The target is a DUF4189 domain-containing protein from Hyphomicrobiales.

Target sequence: MIAAALMAMGTTAALAESPSFCNQYASKAVHDARQARSNPRCNTNLHAGVFSTDFNVHYNWCLRVDRNRAYAGTDQREGHLRRCSVASGPGRPGGPVSAVTPPPEVTGSCRGVYIRHFTRPGPRALALGPGGCSSQYGRGSVDQAVSMALMACGRIARGPCRILETRGR

Starting minibinder sequence: MTVEEAMRELERDEELFLTLLQVYAGLPEEEQVRSILRDFGLDPDDEKAYEEFKRFRRRMKRELKEKGIGFEVHFNN

The two are predicted to dock like this:
């Protein structure tokens, strides 16, 4: 019997993750596992449990651990994908340019702004309005980034701007 | 005030510098430089001050980029 059965029944019931969180966790885990298995440069030395494509493996495990352990699992898969992706191209710095798909309301050249925004350090904020957008990053605080994003977006948009994303550090 | 004093003020106040860049975003570089000089009460047609401030502005932008500090805006015409 594999150690998975021994991970159950922690003493910290208040730290058990919710079905909603674990649904999102497992969906991402399966997505990342499929990416790793579909790319020959990434499909090597994969830990069978960590890179399982079985949603229920990840979901049930997530229900038994705290949020820090769930994040560690996500970080492990993402770290692997970054390392195998970075080694792929001669003459190009870094790994993939985009890991995020803009939603449908983000149109035109704002789609590129959206994608690049998620590669930027925090504190950061992204604002969107009719016909314009603004990304602010590396600022002194989230509040500062939000204020500047709304100000810059408001100078160029043809209507009210709203915040789409923020991140602290 | 001299152009040197303006540059020192902007080195001390990165948020003011970023604000001025955003106010004039979308204009050609020359127009941005002359507009900022005018905001400091300097002669925008003083060619020596213009060249000094243009080099300073380029250096500051590069330094902020290396620190991961900045912004992007998209204009929809």
């Amino acid at each position: 019997m594999i150690a998975a059965a021994l991970m159950a029944m922690g003493t910290t019931a208040a730290l058990a993750e919710s079905p909603s969180f674990c649904n999102q966790y497992a969906s991402k885990a399966v997505h990342d596992a499929r990416q790793a298995r579909s790319n020959p440069r990434c499909n090597t030395n994969l830990h069978a449990g960590v890179f399982s494509t079985d949603f229920n493996v990840h979901y049930n495990w997530c229900l038994r651990v705290d949020r820090n352990r769930a994040y560690a699992g996500t970080d492990q898969r993402e770290g692997h994908l970054r390392r195998c992706s970075v080694a792929s191209g001669p003459g190009r710095p870094g790994g993939p340019v985009s890991a995020v798909t803009p939603p449908p309301e983000v149109t035109g050249s704002c789609r590129g702004v959206y994608i690049r925004h998620f590669t930027r350090p925090g504190p950061r904020a992204l604002a969107l309005g009719p016909g314009g957008c603004s990304s602010q990053y590396g600022r002194g605080s989230v509040d500062q980034a939000v204020s500047m994003a709304l100000m810059a977006c408001g100078r160029i948009a043809r209507g009210p701007c709203r915040i789409l994303e923020t991140r602290g550090r | 005030m001299t152009v040197e004093e303006a540059m020192r003020e902007l080195e001390r106040d990165e948020e003011l510098f970023l604000t001025l860049l955003q106010v004039y975003a979308g204009l050609p570089e020359e127009e941005q430089v002359r507009s900022i000089l005018r905001d400091f009460g300097l002669d925008p047609d003083d060619e020596k001050a213009y060249e000094e401030f243009k080099r300073f502005r380029r250096r500051m932008k590069r330094e902020l980029k290396e620190k991961g500090i900045g912004f992007e805006v998209h204009f929809n015409n």

Every structure and outcome here is predicted, and none comes from measurement.

## Mutant 1

The binder's Phe75 rests against target Ile156, and its Asn76 pairs backbones with target Gly131. Suppose F75I/N76E is introduced: what happens to binding?

Little change is predicted, so the starting design remains the reference, the best design so far. Ile75 keeps the Ile156 contact, while Glu76 adds contacts with target Thr107 and Cys110, to no evident net benefit.

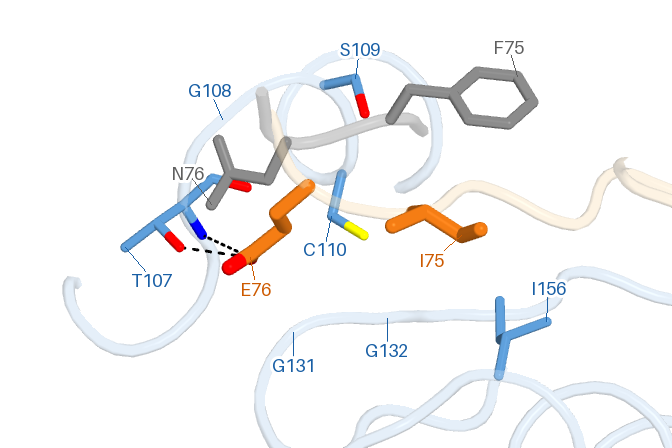
F75I/N76E, with old side chains gray, new ones orange, and target residues including Thr107, Gly131 and Ile156 blue. Only one of the repeated predictions is pictured each time, with dashes for its possible hydrogen bonds; the text counts only contacts that most of the models share.

## Mutant 2

The binder's helical Gln22 hydrogen-bonds to target Gln136. What happens to affinity with Q22D?

Predicted affinity falls sharply. No reliable bound arrangement emerges, so the cause is uncertain, but a negative charge may be costly to bury here.

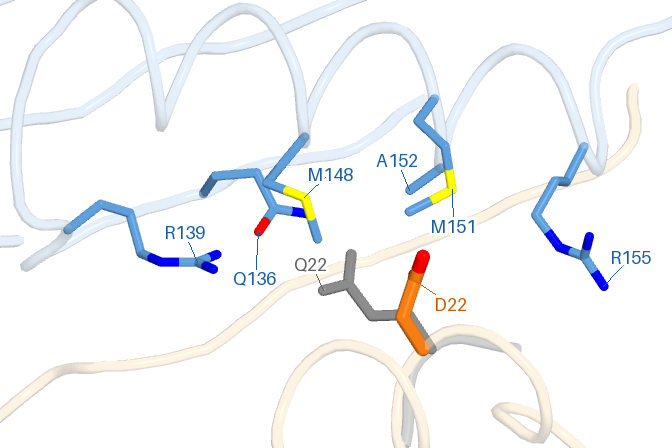
Q22D, overlaid on the reference pose, near target Gln136, Met148 and Ala152.

## Mutant 3

F75R replaces the ring on the binder's strand that meets target Ile156. Does this mutant bind more tightly or more loosely?

More tightly, by prediction, and it becomes the reference. Arg75 still lies against Ile156 and also hydrogen-bonds to its backbone. A long nonpolar stem with a polar tip probably lets arginine do both.

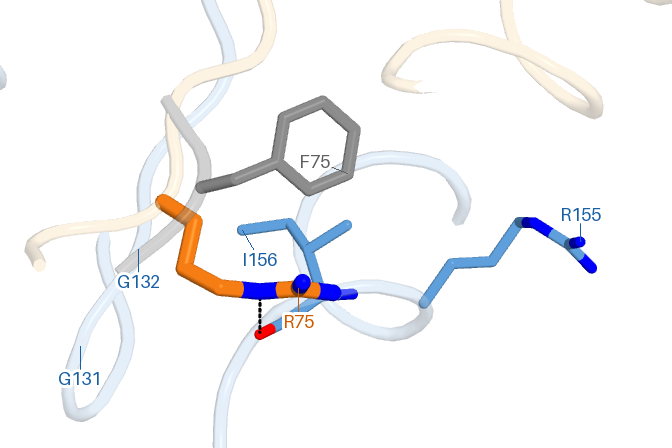
F75R beside target Arg155 and Ile156.

## Mutant 4

Gly26, in a binder loop, has no lasting contact with the target. Does G26L favour or disfavour binding?

It favours binding in the model and is carried forward. Leu26 only grazes target Ile156. It may add a little hydrophobic cover or restrain the loop, but the contacts alone hardly explain the gain.

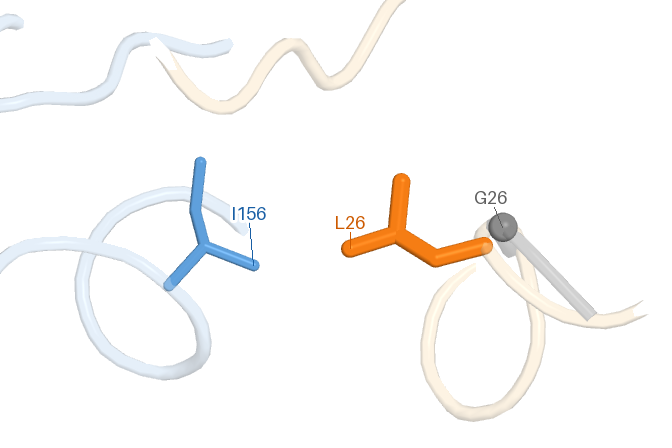
G26L near target Ile156, with the old binder overlaid on the new pose.

## Mutant 5

The binder's Val23 touches target Arg155 and bonds to it through the backbone, while its Val73 meets target Ile156. Does V23D/V73I make a better or a worse binder?

A better one, as computed, and the new reference. Asp23 forms a salt bridge with Arg155, and the larger Ile73 reaches target Ala152 as well as Ile156. Either could account for the gain.

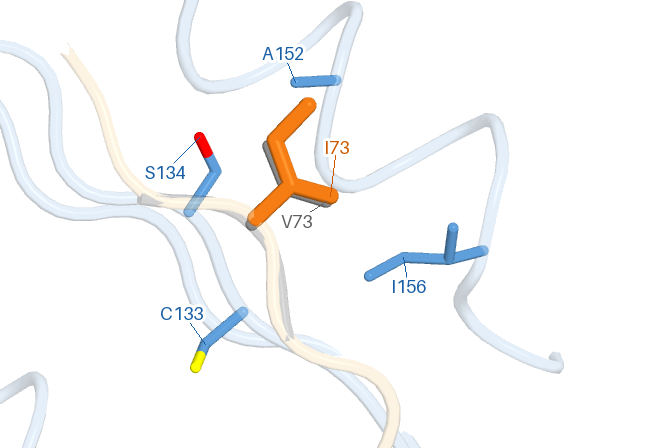
V73I near target Ala152 and Ile156.

## Mutant 6

The binder's Ile69 and Phe71 touch target Gly138 and Gln136 respectively, and its Asn76 hydrogen-bonds to target Thr107, Ser109 and Gly131. Does I69Q/F71S/N76T leave the target more firmly bound?

No, far less firmly by prediction, and the complex cannot be modelled reliably. Losing two hydrophobic side chains in and beside the strand may unsettle it, though no single mutation can be blamed.

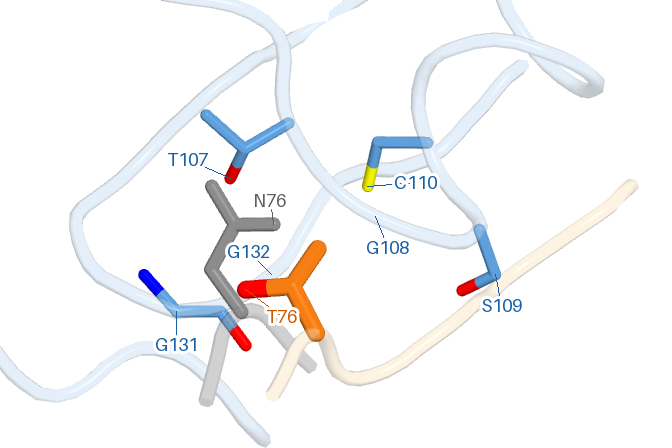
N76T near target Thr107, Ser109 and Gly131.

## Mutant 7

The binder's loop residue Gly68 skims target Pro121, Tyr137 and Gly138, and its Arg75 lies against target Ile156. What would G68F/R75M do to binding?

Binding is expected to weaken. Phe68 rests on Pro121 and Met75 retains Ile156, so the contacts offer no clear explanation. Glycine's flexibility or arginine's polar tip may be missed.

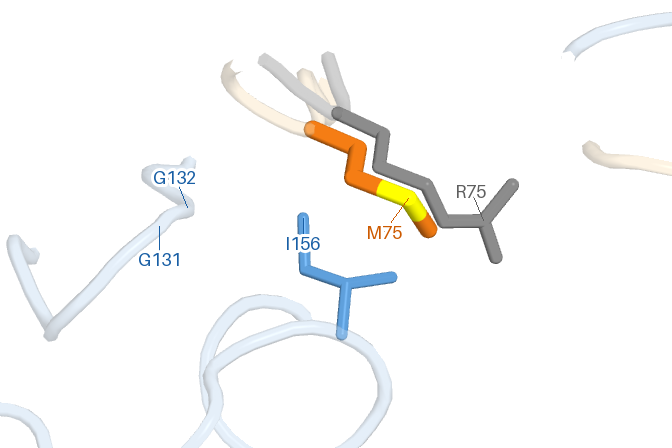
R75M near target Gly131 and Ile156, with the old binder overlaid on the new pose.

## Mutant 8

The binder's Glu72 forms salt bridges with target Arg116 and Arg120, touches Val113, and bonds through its backbone to Ser134 and Ser135. How does affinity respond to E72D?

Predicted affinity falls. Asp72 keeps the Arg116 bridge but loses the bonds to Arg120 and Ser134. With the same charge and one methylene fewer, it seems too short to span both arginines.

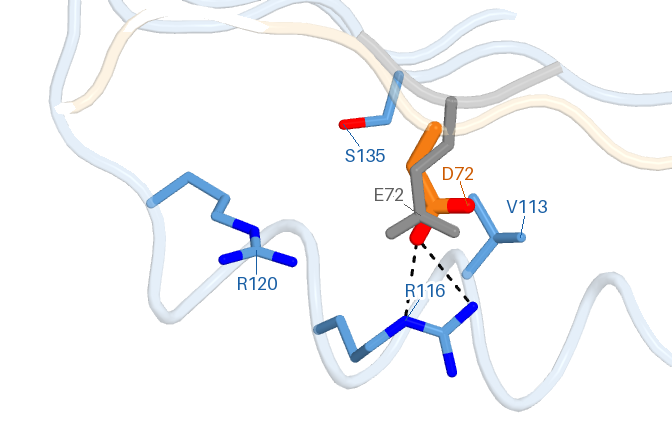
E72D among target Val113, Arg116, Arg120 and Ser135.

## Mutant 9

The binder's Gln22 now contacts target Gln136, Met148, Ala152 and Arg155. Its Asp23 pairs with Arg155, and its Ile73 touches target Ala152 and Ile156. Is binding tighter or looser with Q22N/D23V/I73V?

Tighter in the model, so this becomes the reference. Asn22 keeps the Gln136 hydrogen bond and sits against Met148 and Ala152. Val23 meets target Met151 and Arg155, and Val73 retains Ile156. This design differs from the lower-ranked mutant 4 only by Q22N, which suggests that the shorter neutral amide fits better.

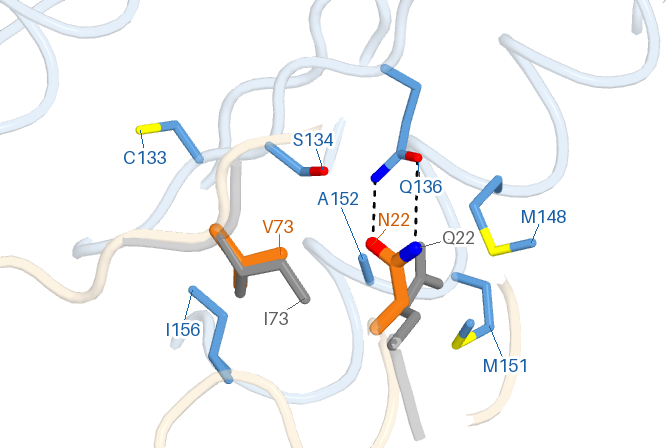
Q22N and I73V near target Gln136, Met148, Ala152 and Ile156.

## Mutant 10

Ser35, in the binder's third helix, makes no persistent target contact. Does S35N help or hinder binding?

It is predicted to do neither, and the reference stands. Asn35 also stays clear of the target, which probably explains the indifference.

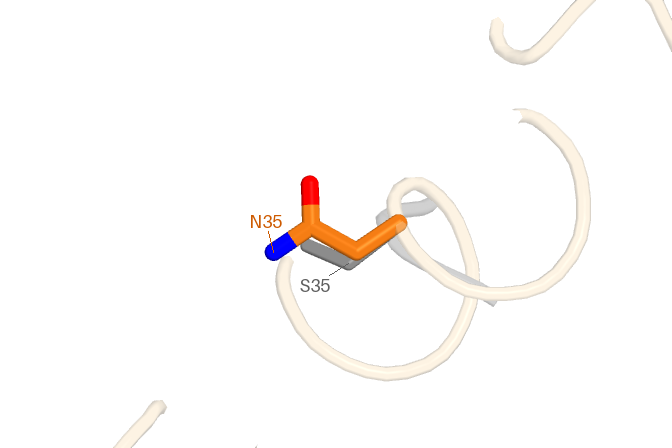
S35N, with no target residue close enough to draw.

## Mutant 11

Along the binder's second helix, Leu18 touches target Arg139, Asn22 meets target Gln136, Met148 and Ala152, and Val23 meets target Met151 and Arg155. Is L18E/N22Q/V23Y a better or a worse binder?

A far worse one, by prediction. Glu18 gains a salt bridge with Arg139, but Gln22 keeps only the Gln136 bond, and Tyr23 loses Met151 and the backbone bond to Arg155. A poorer fit between the helices probably outweighs the new charge pair.

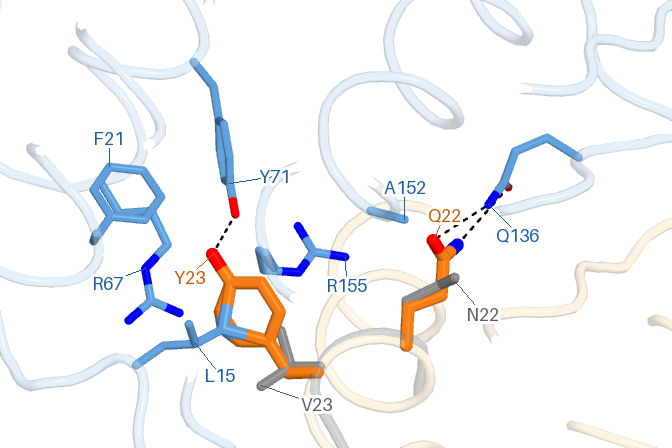
N22Q and V23Y with target residues including Gln136, Ala152 and Arg155, the old binder overlaid on the new pose.

## Mutant 12

The binder's His74 hydrogen-bonds to target Ser109, touches Val113 and pairs backbones with Cys133. Does H74Q hold the target more firmly?

No, about as firmly in the model, and it is not kept. Gln74 loses the Ser109 hydrogen bond but still touches Ser109 and Val113. The backbone pairing survives and may matter more than the side chain.

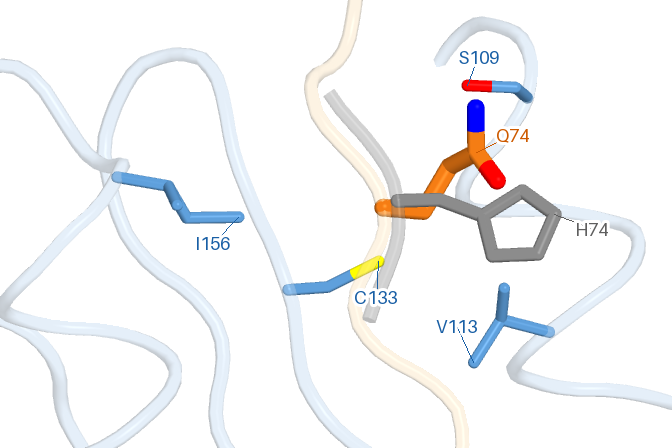
H74Q near target Ser109, Val113 and Cys133, with the old binder overlaid on the new pose.

## Mutant 13

The binder's Glu72 bridges target Arg116 and Arg120, and its Asn76 bonds to target Thr107, Ser109 and Gly131. Suppose E72Y/N76Y is introduced: how does binding change?

Hardly at all, as computed, so the reference stays. Tyr72 lies against both arginines and target Tyr137, and hydrogen-bonds to Arg120. Tyr76 keeps bonds to Thr107 and Gly131 and adds a backbone bond to target Arg158. Together these contacts may offset the lost salt bridges.

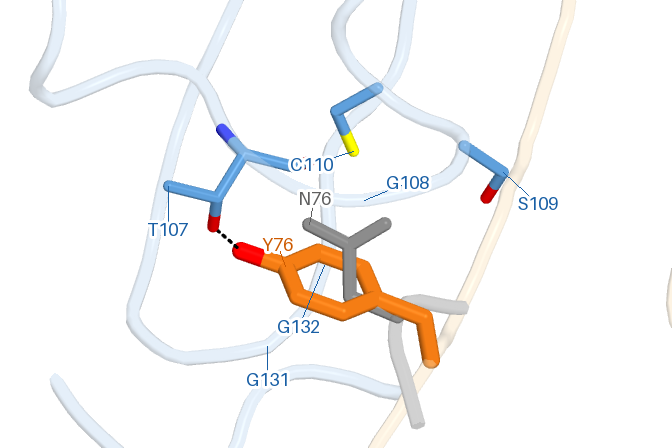
N76Y near target Thr107, Cys110 and Gly131.

## Mutant 14

The binder's Asn22 nestles against target Met148 and Ala152 while bonding to Gln136, and its His74 contacts target Ser109, Val113 and Cys133. What does N22Q/H74S do to affinity?

Computed affinity drops. Both positions keep their hydrogen bonds, but Gln22 loses Met148 and Ala152, and Ser74 loses Val113. Binder Leu18, Val23 and Phe71 also shed contacts, so looser packing is a plausible cause.

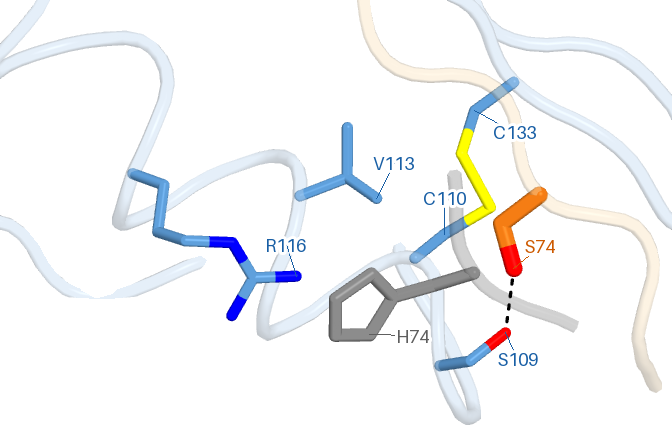
H74S near target Ser109, Val113 and Cys133.

## Mutant 15

H74A removes the binder ring that bonds to target Ser109 and touches Val113. Does it favour or disfavour binding?

Neither, according to the prediction, and His74 is retained. Ala74 touches target Ser109 and Cys110 and still pairs backbones with Cys133, which suggests that the ring is dispensable.

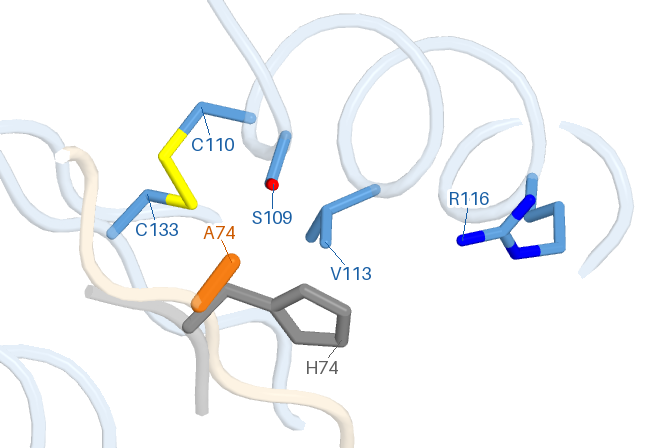
H74A near target Ser109, Cys110 and Cys133.

## Mutant 16

The binder's helical Thr19 only brushes target Met148 and Met151. Does T19F make the binder better or worse?

Predicted binding stays comparable, and the mutation is not kept. Phe19 settles against both methionines, a chemically reasonable match, and the contacts do not explain why it brings no gain.

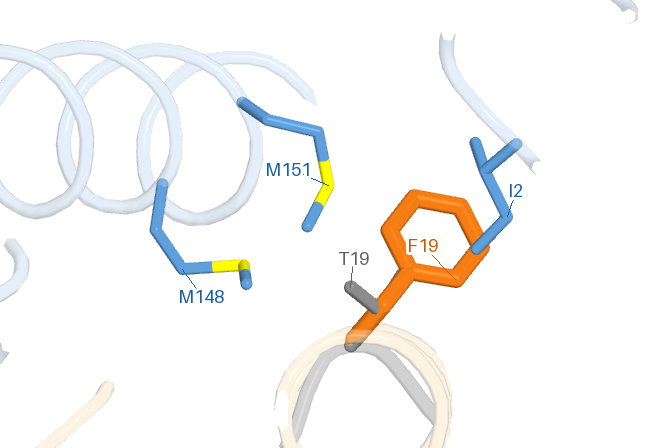
T19F near target Met148 and Met151.

## Mutant 17

The binder's Asn22 bonds to target Gln136, its Glu72 to target Arg116 and Arg120, and its His74 to target Ser109. Does N22E/E72D/H74S bind more tightly or more loosely than the reference?

More loosely, as modelled. Glu22 gains a salt bridge with target Arg155 but gives up Gln136 and Met148. Asp72 again misses Arg120, and Ser74 loses target Val113. E72D is unfavourable alone, so it probably contributes.

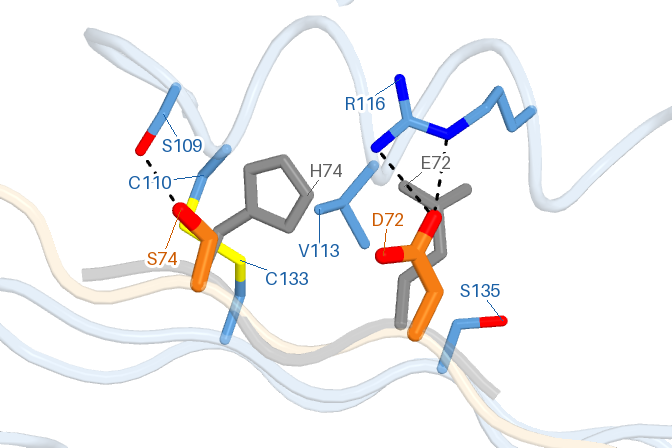
E72D and H74S near target Ser109, Val113 and Arg116, with the old binder overlaid on the new pose.

## Mutant 18

The binder's Gly70, His74 and Asn76 pair backbones with target Tyr137, Cys133 and Gly131 respectively. The latter two also bond to target Ser109, and Asn76 to target Thr107. Does G70V/H74I/N76M grip the target more firmly?

No, the predicted grip is far weaker. The backbone pairs persist and nonpolar contacts grow, but the Thr107 and Ser109 hydrogen bonds vanish, as does the bridge from binder Glu72 to target Arg120. These polar losses, or added bulk at binder position 70, may be responsible.

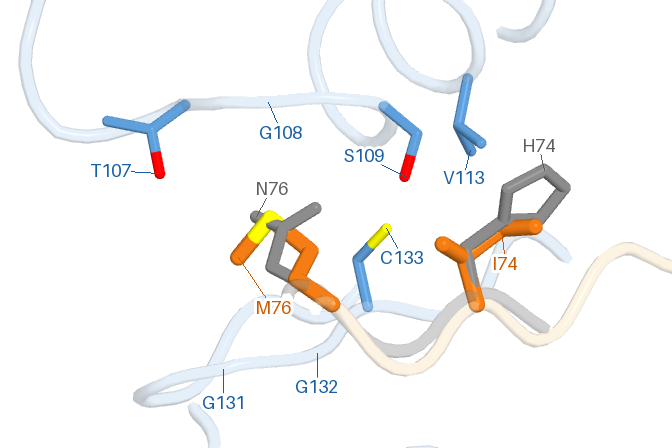
H74I and N76M near target Thr107, Ser109, Val113 and Gly131.

## What the target wants

The best design overall is mutant 9, which carries Q22N/G26L/F75R relative to the start and is predicted to bind far better.

Final sequence: MTVEEAMRELERDEELFLTLLNVYALLPEEEQVRSILRDFGLDPDDEKAYEEFKRFRRRMKRELKEKGIGFEVHRNN

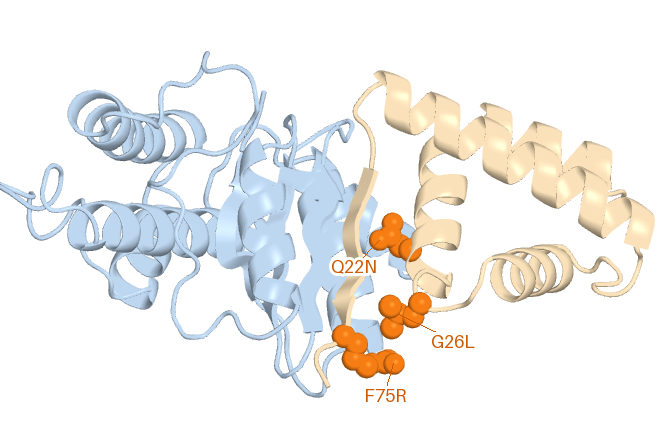
The final complex, with the target pale blue, the binder pale orange, and the side chains of Q22N/G26L/F75R as orange spheres.

The predictions favour a binder strand whose backbone, at positions 70, 72, 74 and the adjoining 76, pairs with target Tyr137, Ser135, Cys133 and Gly131. Binder position 72 appears to need enough reach to bond to target Arg120, as glutamate has. Position 76 seems suited to a side chain that hydrogen-bonds to target Thr107, whereas 74 tolerates histidine, glutamine or alanine. Around target Ile156, the favoured binder residues are Arg75, Leu26 and a hydrophobic side chain such as Val73.

On the binder's helix, the predictions favour a short neutral amide at 22, bonded to target Gln136 and close against Met148 and Ala152. Binder Val23 covers target Met151 and Arg155, while binder Glu15 and Leu18 engage target Arg139.

They disfavour aspartate at binder positions 22 and 72. With less certainty, since these mutations come in groups, they also disfavour making 69 and 71 polar, putting a bulky ring at 23, or making 70, 74 and 76 all hydrophobic. An extra contact or salt bridge does not by itself ensure better predicted binding.